A nanobody against the flagellar protein FliT

How do you hold on to a surface that is greasy in one spot and charged right beside it? Our site, on FliT from Natronospira, is mostly helical, and it mixes leucine, proline and alanine with arginines, a lysine and glutamates. A binder has to cover the hydrocarbon without stranding charges away from water. Ours is a nanobody, and both chains are numbered sequentially, with no antibody scheme.

The target, possibly one domain of the full protein: MAAVFEQEWLERLPLPRRALLERVAELQTEIAEAAAGGDWVRTSELERQRAGKLHQLYRNLDSLSGEEGEALAEVTRRLIEEDRALVDRVARERDRLGVELGSLRRGQRAVDAYTRHAEG

The starting nanobody: QVQLVESGGGLVQAGGSLKVSCAASGRTSSLGVMAWFRQAPGKEREFVSGITRVGSTLYADSVKGRFTISRDNTKNTVSLQMDSLKPEDTAVYYCAALSLNDDVSPEFGEWDYWGQGTQVTVSS

Every structure and every verdict on binding here comes from computation, not experiment.

At the start, the binder's CDR1 and CDR2 loops address the target's helix from L15 to E26, while CDR3 reaches from that helix across to the target's K53 through N60. A script picks the replacements, always in the binder, and each candidate is built on the running best and compared with it.

We begin with T52N in CDR2, plus S105G and P106T in CDR3. The prediction puts this candidate far below the running best, with no trustworthy placement on the target. The binder's T52 had rested against target L15 and A19 and hydrogen-bonded to target E22, while binder S105 and P106 met target R59 and Q56. With both loops altered, we cannot assign blame.

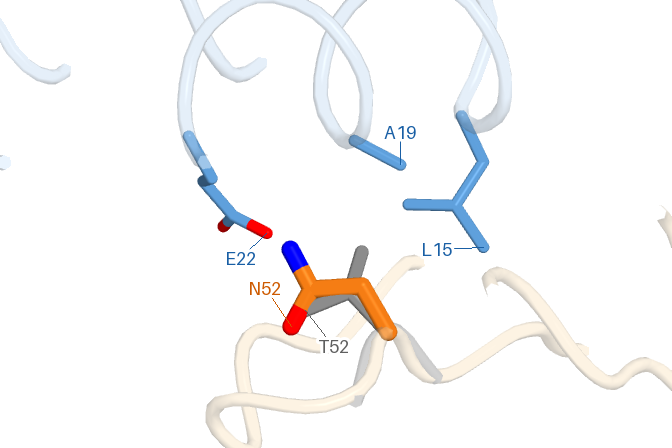
T52N laid onto the earlier pose near target L15, A19 and E22, with the old side chain gray, the new one orange and target residues blue. Dashes in these pictures mark polar contacts in a single prediction; a bond that most other predictions lack is treated as absent in the text.

Next, V54T in CDR2 with N101S in CDR3 gives essentially no change in predicted affinity. Threonine keeps valine's contact with target E22 and adds a hydrogen bond, and the new serine makes a backbone hydrogen bond with target K53. But binder S56 switches from target E22 to R18, and binder F108 loses target Q56 and R59. The gains and losses may cancel, and the running best stays.

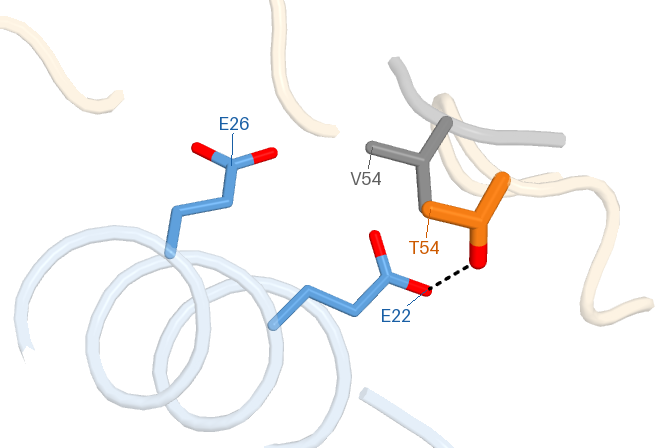
V54T with target E22 and E26.

The computed effect of G50L and I51P in CDR2, with S105D in CDR3, is severely detrimental. No reliable complex emerges. Binder G50 and I51 had only grazed target L15, and binder S105 lay against target R59. Leucine adds bulk and proline restricts the backbone, so either could disturb CDR2, though nothing is isolated here.

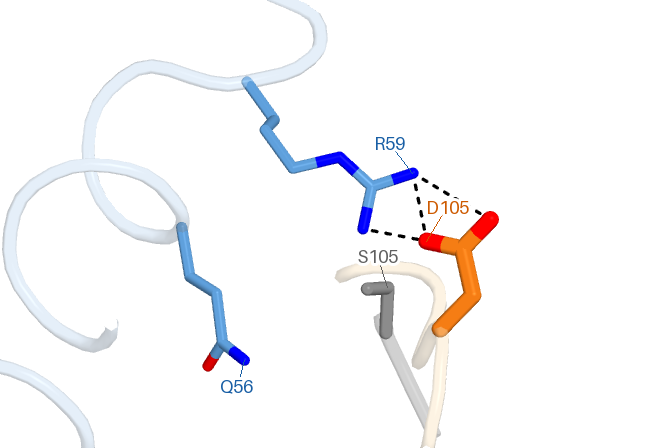
S105D with target Q56 and R59.

Now take L58D in CDR2, with V104P and G109N in CDR3. These presumably make the binder superior to the running best. The aspartate keeps leucine's contact with target L15 and adds a salt bridge to target R18. The asparagine gains a hydrogen bond to target S63, while the proline, replacing a valine that brushed target Q56, finds no steady partner. The charge pair is an attractive explanation, but the three share the credit, and all are carried forward.

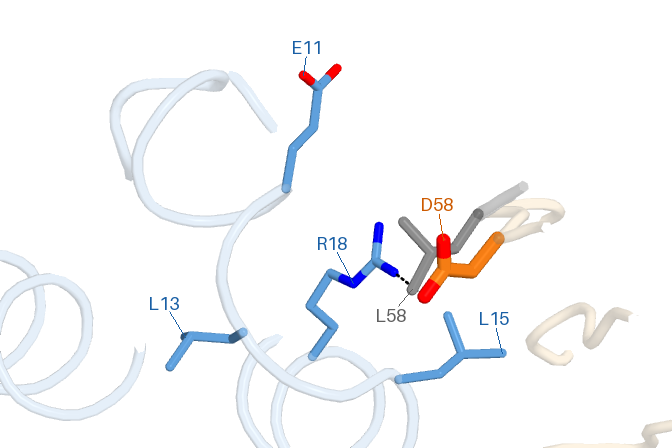
L58D with target E11, L13, L15 and R18.

G50Y, alone in CDR2, brings a large loss in predicted affinity, and we discard it. The glycine sat just within reach of target L15; with tyrosine, the binder has no dependable pose. The likely reading is that there is no room for a ring here.

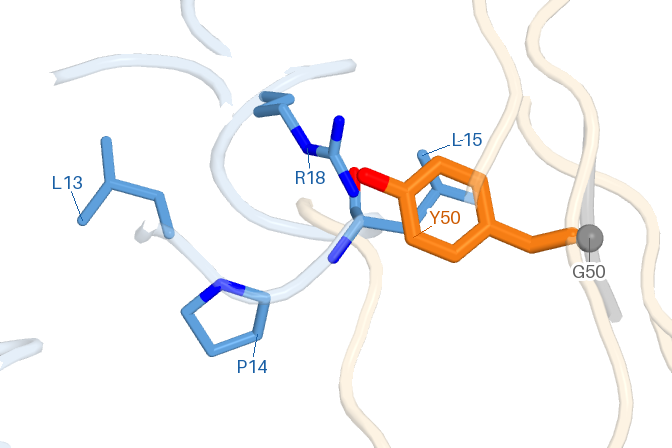
G50Y laid onto the earlier pose near target L13, P14, L15 and R18.

The modelled effect of V33F in CDR1 with L100I in CDR3 is strongly detrimental. Binder V33 had leaned on target L15, and binder L100 on target A19 and L20. Both replacements stay hydrophobic, yet the complex can no longer be placed with confidence. Perhaps shape is the trouble, since one grows and the other moves its branch toward the backbone.

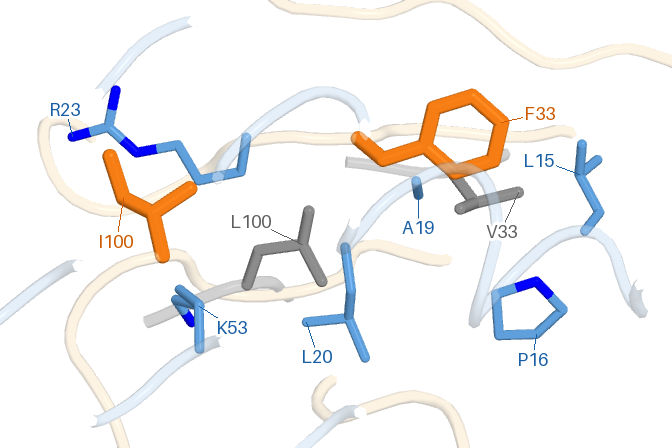
L100I and V33F with target L15, P16, A19, L20, R23 and K53.

R53F in CDR2 with P106E in CDR3 presumably leaves the binder inferior to the running best. The arginine sat near a like charge, target R23, but also formed a salt bridge with target E26; phenylalanine has no lasting contact at all. The glutamate gains a backbone hydrogen bond with target Q56, and binder D102 pairs with target R23, apparently without making up the loss.

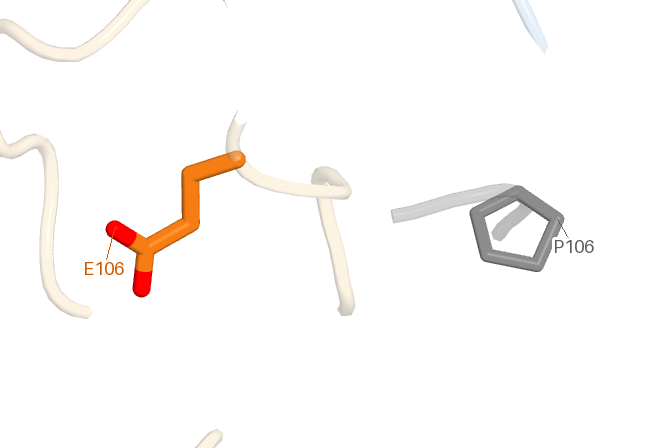
P106E, with the old binder laid onto the new pose and no target residue close enough to draw.

For S56L in CDR2, with P106A and N109D in CDR3, we get a steep fall in predicted affinity. Leucine lies against target R18 but cannot supply serine's hydrogen bond to target E22. Aspartate loses asparagine's bond to target S63, while alanine gains a backbone bond with target R59. Lost polar contacts may contribute, though they hardly explain so large a drop.

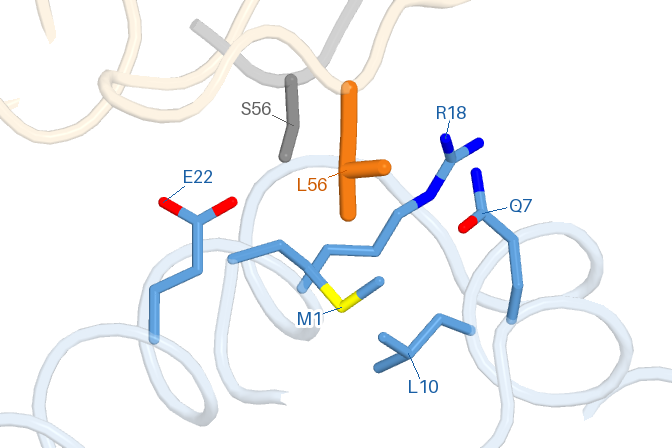
S56L with target M1, Q7, L10, R18 and E22.

The computed effect of L98W, alone in CDR3, is favorable. Leucine reached only target P16, whereas tryptophan covers both P16 and L20. Binder F108 also picks up target L57, although binder T52 lets go of target L15. The broad ring probably buries more of this hydrophobic patch. Here we can credit a single replacement, and it joins the running best.

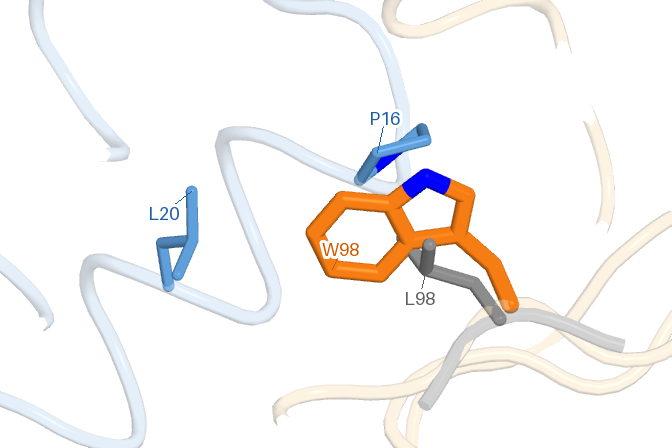
L98W with target P16 and L20.

G32S in CDR1 with L100F in CDR3 is expected to bind less well than the running best. Serine, like glycine, only skims target A19. Phenylalanine keeps leucine's contacts with target A19, L20 and R23, but merely touches target K53 where there had been a backbone hydrogen bond. Binder D102 also loses its salt bridge to that lysine, so the ring may be unsettling its neighbors.

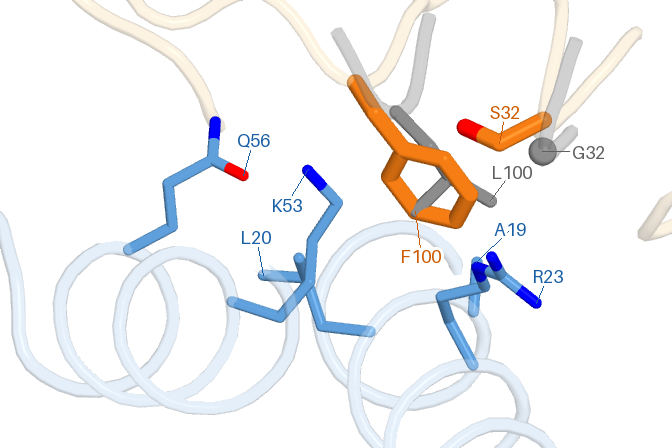
L100F and G32S with target A19, L20, R23, K53 and Q56.

W98L with P106T, both in CDR3, gives a loss in predicted affinity. Going back to leucine uncovers target L20, and threonine lacks the backbone hydrogen bond that the proline now makes with target N60. Binder F108 also slips off target L57. This fits the case for tryptophan, though either replacement could contribute.

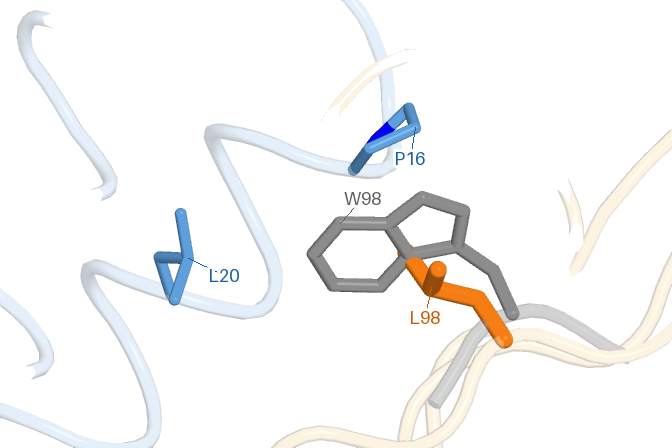
W98L with target P16 and L20.

The modelled effect of V33I in CDR1 with W98L in CDR3 is detrimental. Isoleucine extends valine's contact with target L15 to P16 and A19, while leucine again gives up target L20. Whatever the extra methylene offers, it does not appear to make up for the tryptophan.

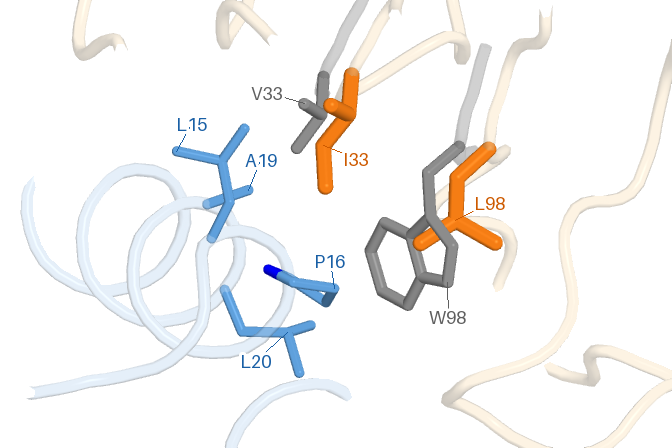
V33I and W98L with target L15, P16, A19 and L20.

Combining V33I with P106Q and F108T in CDR3 presumably makes the binder weaker than the running best. Isoleucine spreads as before, but glutamine has no stable partner. Phenylalanine had covered target P16, R17, L20 and L57, whereas threonine only brushes target Q56 and R59. Losing that ring is a plausible cause, though not an isolated one.

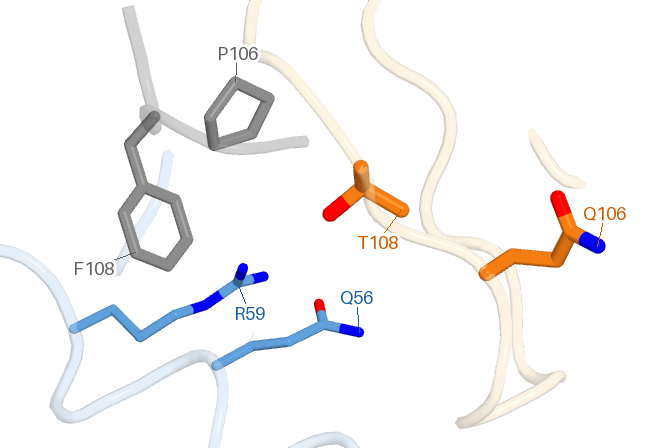
F108T and P106Q with target Q56 and R59, the old binder laid onto the new pose.

I51F with S56A, both in CDR2, lowers the predicted affinity. Phenylalanine stays as marginal to target L15 as isoleucine was, and alanine loses the hydrogen bond to target E22. Both candidates that remove this hydroxyl fare worse, which suggests it is useful. The running best stands.

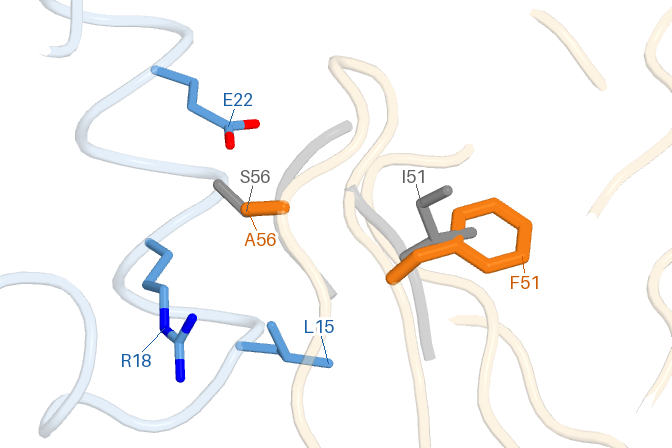
S56A and I51F with target L15, R18 and E22.

The computed effect of S105D with E107I, both in CDR3, is favorable. Serine had only skirted target R59 and N60; aspartate forms a salt bridge with R59. Isoleucine, like the glutamate before it, hardly meets target N60. Binder D103 and P104 gain backbone hydrogen bonds with target Q56 and H55, while binder L100 loses its bond to target K53 and binder F108 leaves target L57. We carry both replacements forward. Notice that S105D also appeared with G50L and I51P, which now look the likelier culprits there.

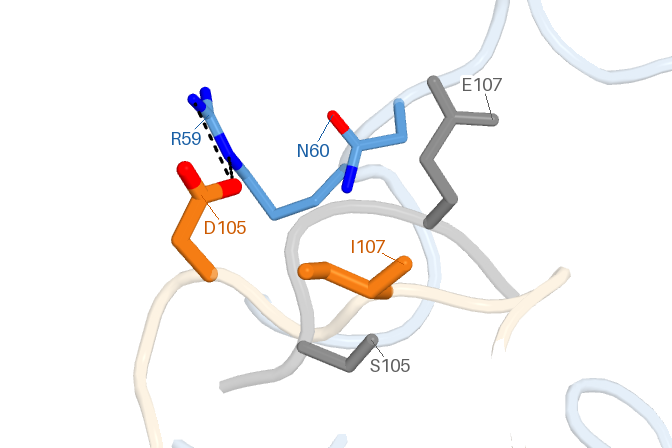
S105D and E107I with target R59 and N60, the old binder laid onto the new pose.

V33N in CDR1, with T52S and T57A in CDR2, presumably makes the binder far inferior to the running best. No credible pose is found. Binder V33 had covered target L15, binder T52 met target A19 and E22, and binder T57 made a backbone hydrogen bond with target R18. Each replacement strips away hydrophobic surface, which may loosen the hold on this helix.

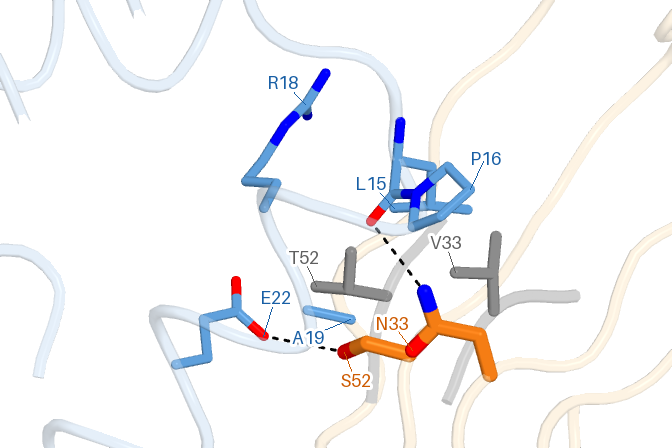
T52S and V33N with target L15, P16, R18, A19 and E22.

G50V, alone in CDR2, produces a large loss in predicted affinity. Glycine's slight contact with target L15 gives way to a complex that cannot be reliably placed. Even valine seems too big, so the position probably needs either the space or the backbone freedom that glycine provides.

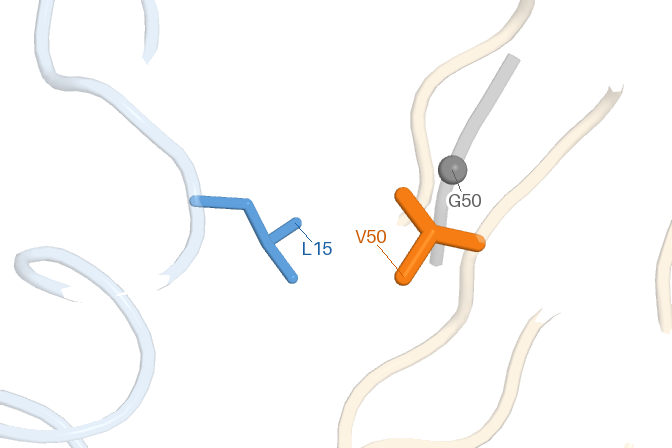
G50V with target L15.

The best design overall therefore carries L58D, L98W, V104P, S105D, E107I and G109N. It is predicted to bind far better than the start, with a confidently modelled interface.

Its sequence: QVQLVESGGGLVQAGGSLKVSCAASGRTSSLGVMAWFRQAPGKEREFVSGITRVGSTDYADSVKGRFTISRDNTKNTVSLQMDSLKPEDTAVYYCAAWSLNDDPDPIFNEWDYWGQGTQVTVSS

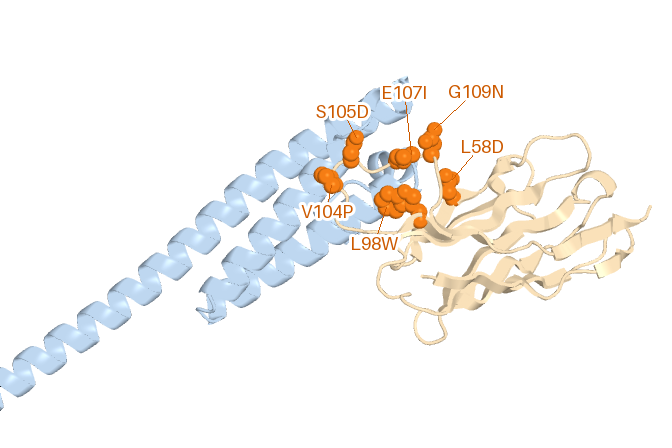
The whole final complex, with the target pale blue, the binder pale orange and side chains that differ from the start as orange spheres.

So what does this target want? The predictions favor a hydrophobic center over target L15, P16, A19 and L20, supplied by binder V33, framework F47, W98, L100 and F108. Tryptophan at binder position 98 has the most direct support, and the pattern also suggests keeping a ring at 108 and modest aliphatic side chains at 33 and 100.

Around that center, they favor complementary charges: binder D58 with target R18, binder R53 with target E26, binder D102 with target K53, and binder D105 with target R59. Small hydroxyl side chains at binder positions 52 and 56 serve target E22 and R18, and CDR3 makes backbone hydrogen bonds along target K53 to N60. These preferences are less certain, because they rest on modelled contacts and grouped replacements.

Above all, the predictions argue against bulk in place of binder G50. They also discourage stripping polar partners from CDR2, or replacing binder P106, whose substitutes appear only in poorer candidates, though never alone. What they favor is broad hydrophobic cover where there is room, with matched charges around the rim.